# A nanobody against a PAS/PAC sensor protein

A glutamate on a helix of the target, a bacterial PAS/PAC sensor protein, sits among arginine, histidine and phenylalanine side chains of the starting nanobody. Every structure and outcome here is computed, and none comes from measurement.

Target sequence: MMVNDQVMGSLIEQNPDAMIFADTDGKILVWNEAAQRVFGFTKDEAIGESLDIIIPEKLRGPHWRGYDEAIKNRGTKYLGKSMPTKAIHSEGSTIYVELGFSIVLDDKNEVMGVLSSARDITKRFKEERAKREKSK

Starting binder: DVQLVESGGGVVQPGGSLRLSCVASGYTFSNFRFGWYRQAPGKEREKVAHIFKGGLTTYADSAKGRFTISRDESKNTVYLQMNSLRPEDTAAYYCRAFDSYTGVEYWGQGTLVTVSS

Modelled complex:
Amino acid sequence: MMVNDQVMGSLIEQNPDAMIFADTDGKILVWNEAAQRVFGFTKDEAIGESLDIIIPEKLRGPHWRGYDEAIKNRGTKYLGKSMPTKAIHSEGSTIYVELGFSIVLDDKNEVMGVLSSARDITKRFKEERAKREKSK
Amino acid sequence: DVQLVESGGGVVQPGGSLRLSCVASGYTFSNFRFGWYRQAPGKEREKVAHIFKGGLTTYADSAKGRFTISRDESKNTVYLQMNSLRPEDTAAYYCRAFDSYTGVEYWGQGTLVTVSS
Repeated sequence: MMVNDQVMGSLIEQNPDAMIFADTDGKILVWNEAAQRVFGFTKDEAIGESLDIIIPEKLRGPHWRGYDEAIKNRGTKYLGKSMPTKAIHSEGSTIYVELGFSIVLDDKNEVMGVLSSARDITKRFKEERAKREKSK
Repeated sequence: DVQLVESGGGVVQPGGSLRLSCVASGYTFSNFRFGWYRQAPGKEREKVAHIFKGGLTTYADSAKGRFTISRDESKNTVYLQMNSLRPEDTAAYYCRAFDSYTGVEYWGQGTLVTVSS
């Protein structure tokens, strides 16, 4: 079986989770179909923009510090882990996603950027919060 | 039925300014988010600016610092203020509306901007 660039592109585009690739400056270069479903921005709206468009303003500082540190170290302590994270939808509303990260290297071991995966957990997250508030 | 009508295009000298307007039909204006796109002869249509319902605005690198997108709910109108115009800004400018409930996008007919000495 031969895996070419078209197959690899389809694996990203058709991934059930949102797949976002950003360069070392945090500029969005890849935005798959699921990213549109989760975050609401279309490819035309997202490609070329900063990851800031999905990051709540209060979280941008910590995010960029972690982003820069991960690139510098060619890794993150969260490799292989997922974390509930607050994000901003294109409509301006707050959503909650479970994020995964990896640093993407070229064939010369230089950082190309950061691949993020996201799964929308907003409904589950809000239901769990509501249950905790009622049992207090 | 959604209709978008652009106006405000024209001929201007380099360094000049123009304000484009896009009047959207009807009572669905509040449901839309808007963008301005442009297409120069022989080139692909490209993003210039977007304005989202939550107040977020985004700009292509070529427009940052020179162009401002805004919206006026009372007039059902989206604006693109273009300052410090350059010959490379010469293009047909199109208004885009995106209905977040239906996922459908709409395009205006375009308004021509020519920047020449």

Numbering runs sequentially along each chain and follows no antibody scheme. All substitutions are in the binder. Each trial modifies the reference, the best design so far, and is compared with it.

## The charged contacts of CDR1 and CDR2

Trial 1. With tyrosine in place of Arg33, does the binder hold the target more tightly?

Prediction: No, binding is essentially unchanged, and the reference stays. In CDR1, Arg33 forms salt bridges with target Glu45 and Glu91 and hydrogen bonds with target Ser90 and the Gly40 backbone. Tyrosine lacks the charge and has no reliable pose, so the tie is unexplained.

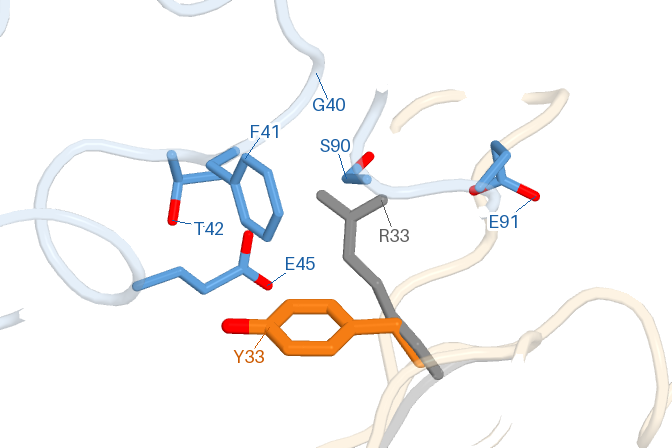
Tyrosine (orange) in place of Arg33 (gray), overlaid on the reference pose near target Gly40, Glu45, Ser90 and Glu91 (blue). These views use one predicted model apiece and draw its polar contacts as dashes; only those that persist from model to model count as bonds in the text.

Trial 2. How does binding shift, if at all, with glycine in place of Arg33?

Prediction: It shifts downward. Glycine has no side chain to reach the target's glutamates, and the variant's placement is uncertain.

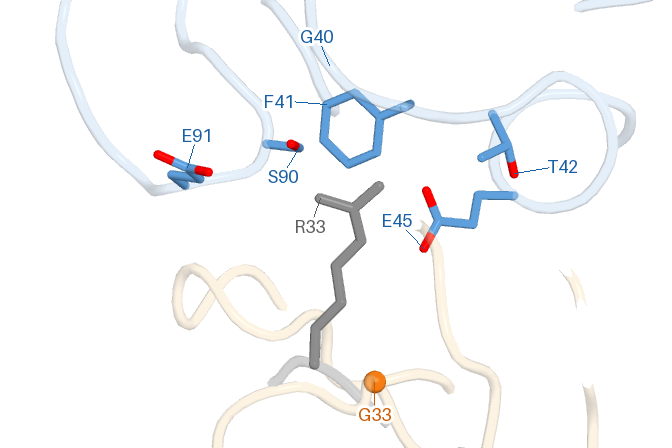
Glycine in place of Arg33, near target Glu45 and Glu91.

Trial 3. True or false: arginine in place of Lys53 weakens binding.

Prediction: False, it strengthens binding, and this variant becomes the reference. Both side chains, in CDR2, lie against target Glu91 and form a salt bridge with it. Arginine's broad guanidinium group may pair better with the carboxylate.

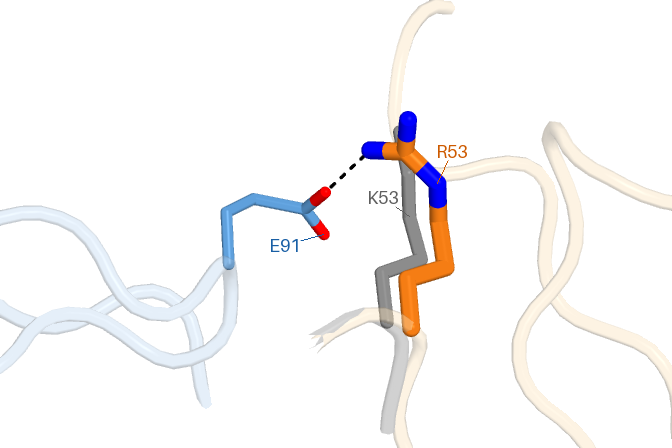
Arginine in place of Lys53, beside target Glu91.

Trial 4. Does leucine in place of Arg33 strengthen or weaken binding?

Prediction: It weakens binding greatly, and no dependable pose emerges. Leucine puts hydrocarbon where arginine meets the target's acidic and polar groups, probably leaving them without a partner.

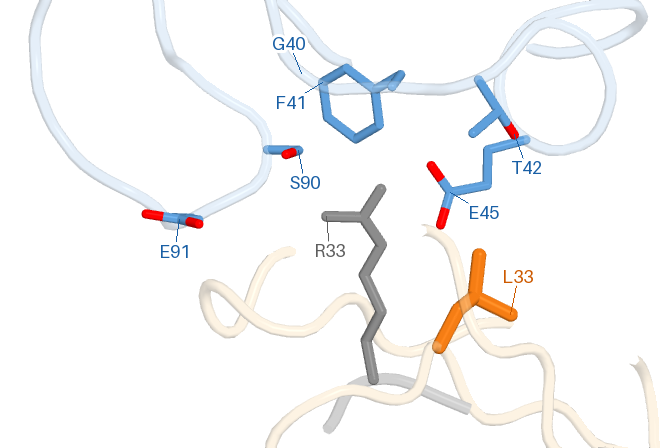
Leucine in place of Arg33, near target Glu45, Ser90 and Glu91.

## The CDR2 surface and neighboring CDR1

Trial 5. Is binding tighter with arginine in place of Thr58?

Prediction: No, it is far weaker. Thr58, in CDR2, rests against target Glu49. A positive charge looks suitable there, but the variant cannot be placed reliably, perhaps because arginine is too long.

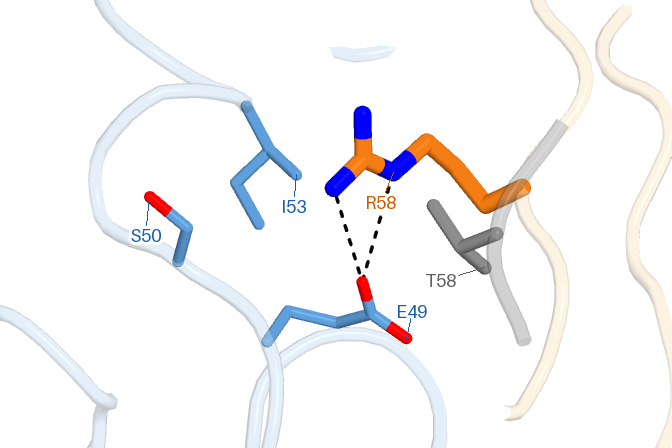
Arginine in place of Thr58, near target Glu49, Ser50 and Ile53.

Trial 6. What happens to binding with histidine in place of Arg33?

Prediction: It falls sharply, and the pose is in doubt. Short and mostly neutral, histidine is unlikely to bridge target Glu45 and Glu91. Why tyrosine fares better remains unclear.

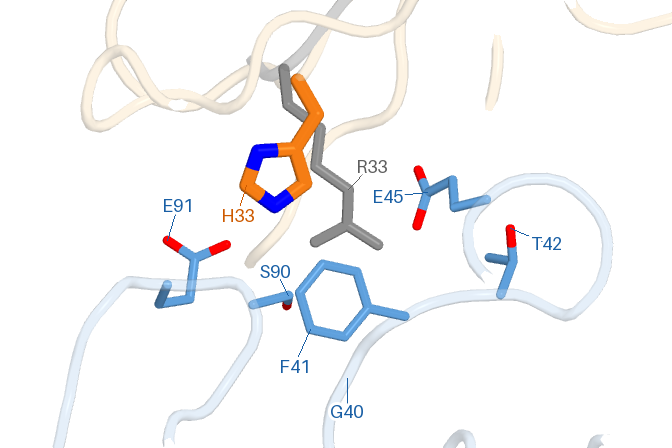
Histidine in place of Arg33, overlaid on the reference pose near target Glu45 and Glu91.

Trial 7. True or false: valine in place of Leu56 makes a weaker binder.

Prediction: True, much weaker, with no settled pose. Leu56, in CDR2, nestles against target Phe41 and Ile53. Valine is also hydrophobic but shorter, and may fall short of this patch.

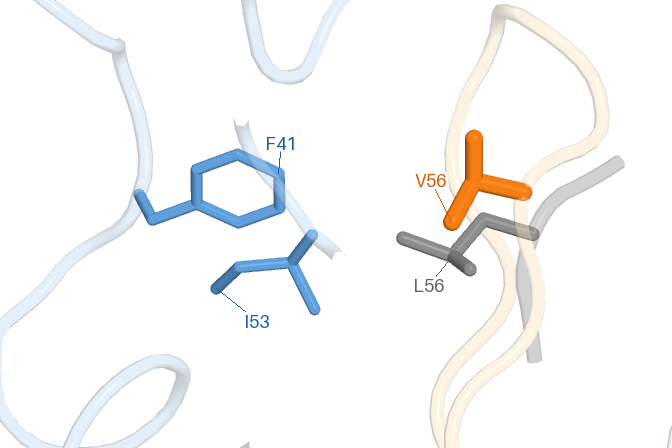
Valine in place of Leu56, near target Phe41 and Ile53.

Trial 8. Does lysine in place of Thr58 help or hurt binding?

Prediction: It hurts badly, leaving the pose uncertain. As with arginine, a possible salt bridge to target Glu49 seems a poor exchange for threonine's compact fit.

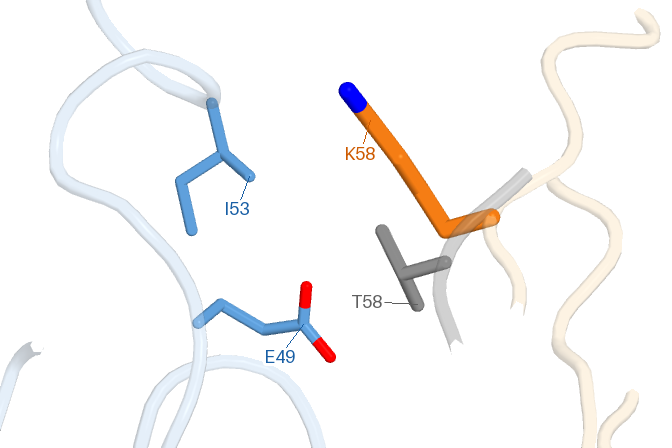
Lysine in place of Thr58, near target Glu49 and Ile53.

## CDR3 and the center of the interface

Trial 9. Does the variant with tyrosine in place of Phe98 bind more tightly?

Prediction: Yes, far more tightly, and it becomes the reference. Either ring, in CDR3, lies against target Thr42, so packing alone does not explain the gain. The added hydroxyl may find a partner in nearby target Gln36.

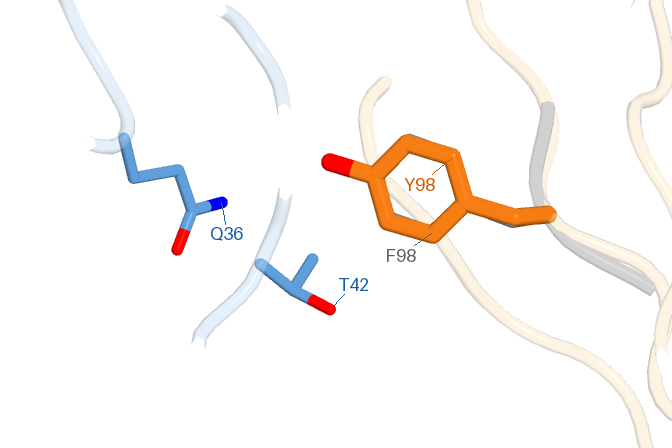
Tyrosine in place of Phe98, near target Gln36 and Thr42.

Trial 10. How does binding shift with glutamine in place of Arg33, tyrosine in place of Phe52 and phenylalanine in place of Leu56?

Prediction: It drops steeply, with no trustworthy pose. In the reference, Phe52 of CDR2 contacts target Phe41, Glu45 and Ser90. The variant enlarges both Phe52 and Leu56 and removes Arg33's charge, so no single substitution can be blamed.

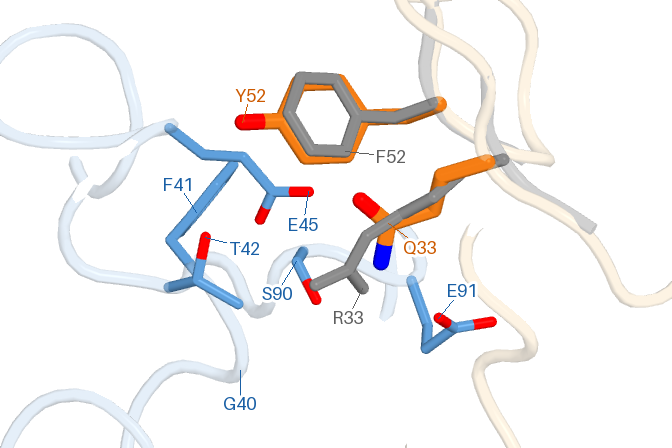
Glutamine in place of Arg33 and tyrosine in place of Phe52, overlaid on the reference pose near target Phe41, Glu45 and Glu91.

Trial 11. True or false: serine in place of Thr58 weakens binding.

Prediction: True, by a wide margin, and the placement is unreliable. Serine keeps the hydroxyl but lacks the methyl group, which may support packing against target Glu49.

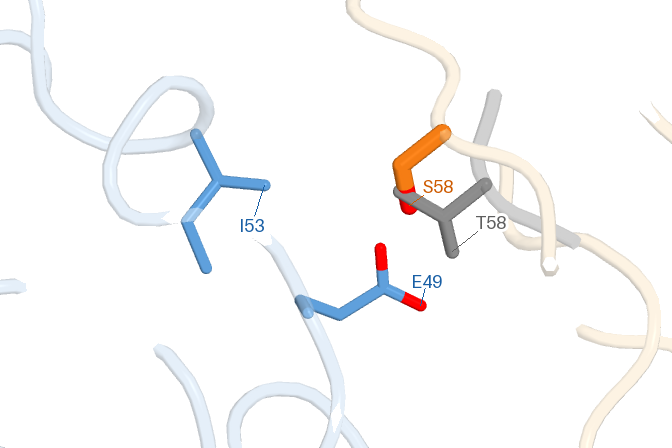
Serine in place of Thr58, near target Glu49 and Ile53.

Trial 12. Does valine in place of Thr58 strengthen or weaken binding?

Prediction: It weakens binding greatly. Valine still rests on target Glu49, so the contacts do not explain the loss. Together with serine, it suggests that both threonine's branched shape and its hydroxyl matter.

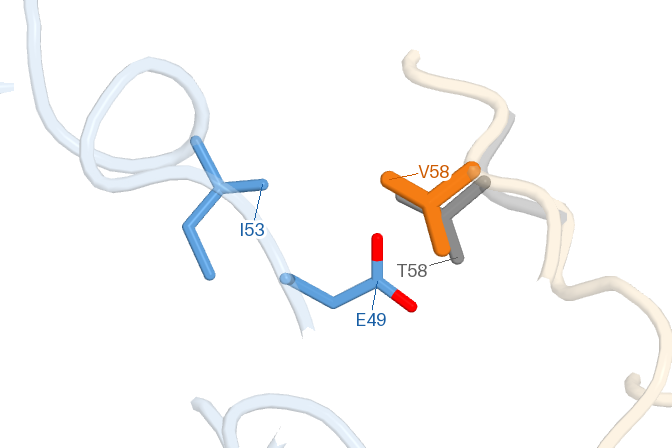
Valine in place of Thr58, near target Glu49 and Ile53.

Trial 13. Is binding tighter with isoleucine in place of Phe52, tyrosine in place of Leu56 and threonine in place of Arg96?

Prediction: No, it is far weaker, and the pose is unresolved. Arg96, in CDR3, lies against target Glu45 and forms a salt bridge that threonine cannot make. The other substitutions reshape the surface facing target Phe41, and any of them could contribute.

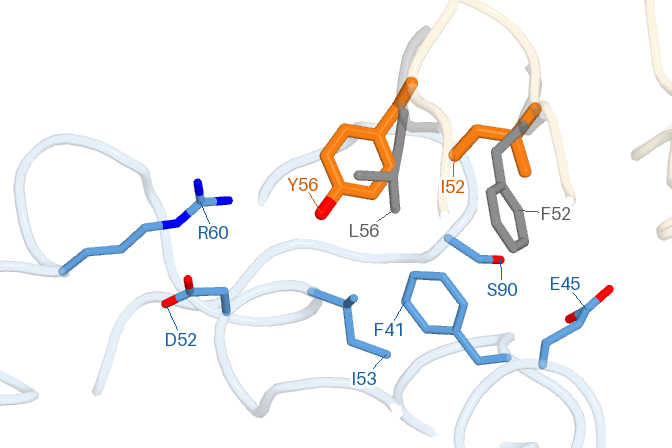
Tyrosine in place of Leu56 and isoleucine in place of Phe52, overlaid on the reference pose near target Phe41, Glu45 and Ile53.

Trial 14. Which way does binding move, if at all, with leucine in place of Arg96?

Prediction: It moves far downward, without a credible pose. Changing Arg96 alone is thus enough for a large loss, plausibly because leucine cannot replace its polar pairing with target Glu45.

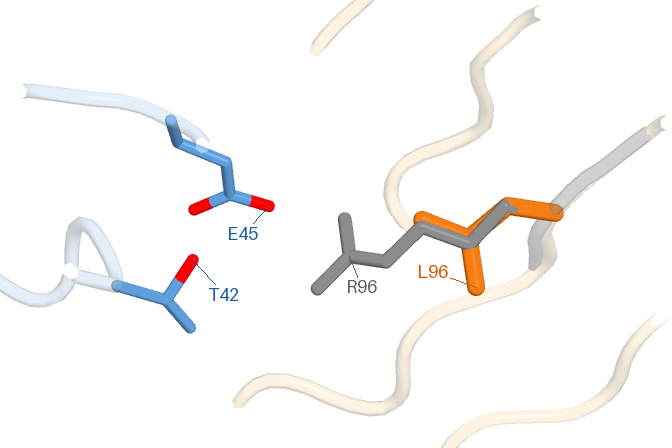
Leucine in place of Arg96, overlaid on the reference pose near target Thr42 and Glu45.

## The rim of the interface

Trial 15. True or false: threonine in place of Gly54 makes a weaker binder.

Prediction: False, it makes a stronger one, which becomes the reference. Gly54, in CDR2, only grazes target Glu91 and Gly92. Threonine settles against Glu91, probably filling space that glycine leaves empty.

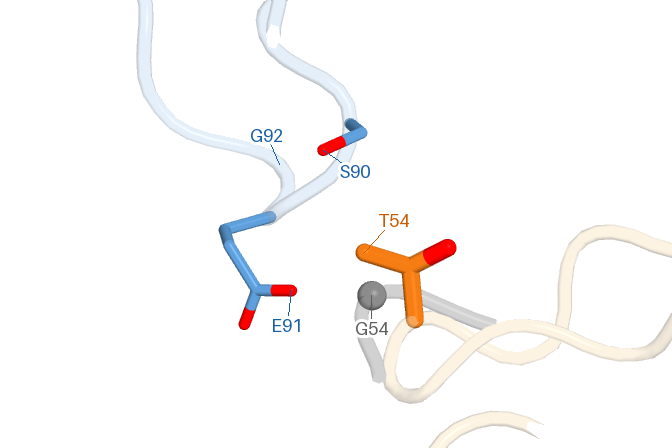
Threonine in place of Gly54, near target Ser90, Glu91 and Gly92.

Trial 16. Do serine in place of Thr28, isoleucine in place of Thr57 and glutamate in place of Val104 strengthen or weaken binding?

Prediction: Together they strengthen it, and all are carried into the reference. These positions, in CDR1, CDR2 and CDR3 respectively, make no lasting target contact before or after. The contacts offer no explanation, and no single substitution earns the credit.

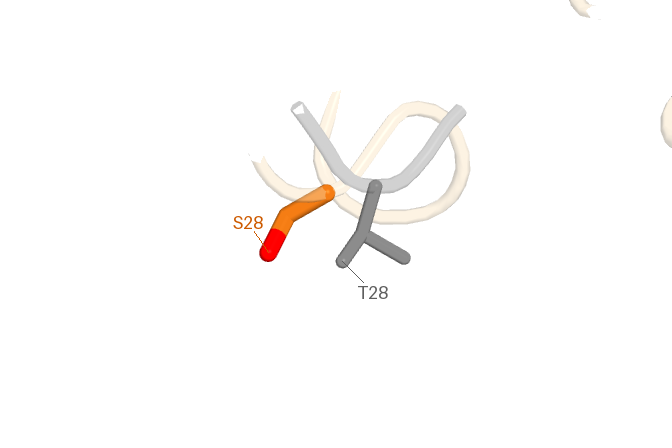
Serine in place of Thr28, with no target residue close enough to draw.

## Around target Glu45

Trial 17. Is binding tighter with aspartate in place of His50, tyrosine in place of Thr58 and lysine in place of Arg96?

Prediction: No, it is much weaker, and the placement is doubtful. His50, in CDR2, leans on target Glu45, which could repel aspartate. Tyrosine may crowd target Glu49, and lysine may miss the hydrogen bond Arg96 now makes to target Thr42. These effects cannot be separated.

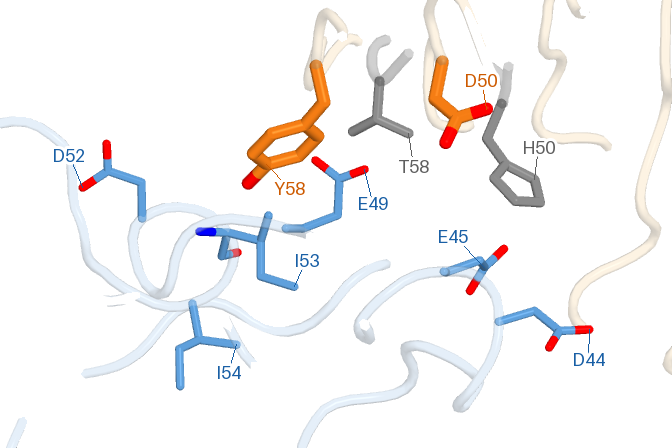
Tyrosine in place of Thr58 and aspartate in place of His50, near target Glu45, Glu49 and Ile53.

Trial 18. How does binding shift with leucine in place of Asn31, leucine in place of Phe52 and proline in place of Tyr98?

Prediction: It shifts far downward, with no firm pose. Asn31, in CDR1, has no persistent target contact. Phe52 covers target Phe41 and Glu45, while Tyr98 rests on target Thr42 and now hydrogen-bonds to Gln36. Losing these aromatic rings is a plausible cause, though neither loss is isolated.

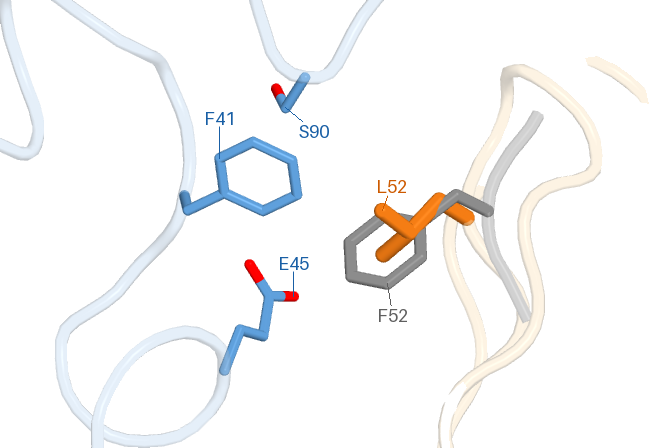
Leucine in place of Phe52, overlaid on the reference pose near target Phe41, Glu45 and Ser90.

## The whole interface

The best design comes from trial 16 and carries the new residues Ser28, Arg53, Thr54, Ile57, Tyr98 and Glu104. It is predicted to bind far better than the starting binder, and its interface is modelled with confidence.

Final binder: DVQLVESGGGVVQPGGSLRLSCVASGYSFSNFRFGWYRQAPGKEREKVAHIFRTGLITYADSAKGRFTISRDESKNTVYLQMNSLRPEDTAAYYCRAYDSYTGEEYWGQGTLVTVSS

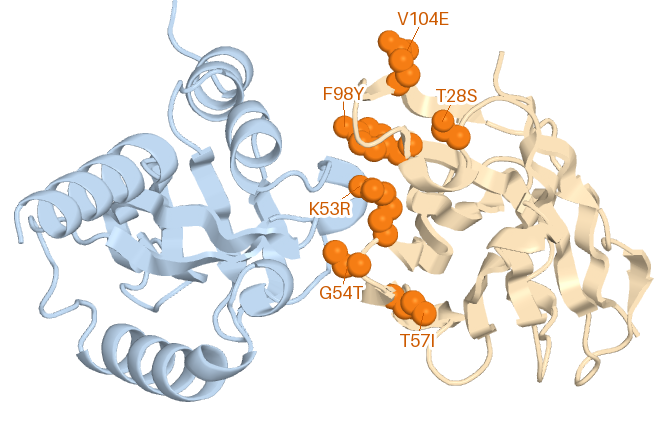
The final complex, with the target pale blue, the binder pale orange and the side chains that differ from the start as orange spheres.

The predictions favor a binder that meets this acidic site with well-placed positive charge: Arg33 between target Glu45 and Glu91, Arg96 at Glu45, and Arg53 at Glu91. In the framework, Lys47 pairs with target Glu49 and Asp61 with target Lys27, although neither is varied here.

Around these charges, they favor a close fit: Phe52 and Leu56 on target Phe41, His50 against Glu45, and threonines at binder positions 54 and 58 against Glu91 and Glu49. Position 98 does best with tyrosine, whose ring covers target Thr42 while its hydroxyl reaches Gln36.

The predictions argue against small or aliphatic replacements for Arg33, histidine there, leucine at 96 and a shorter side chain at 56. They also disfavor every replacement tried for Thr58, including positive ones, so a nearby target glutamate is not reason enough to add a charge.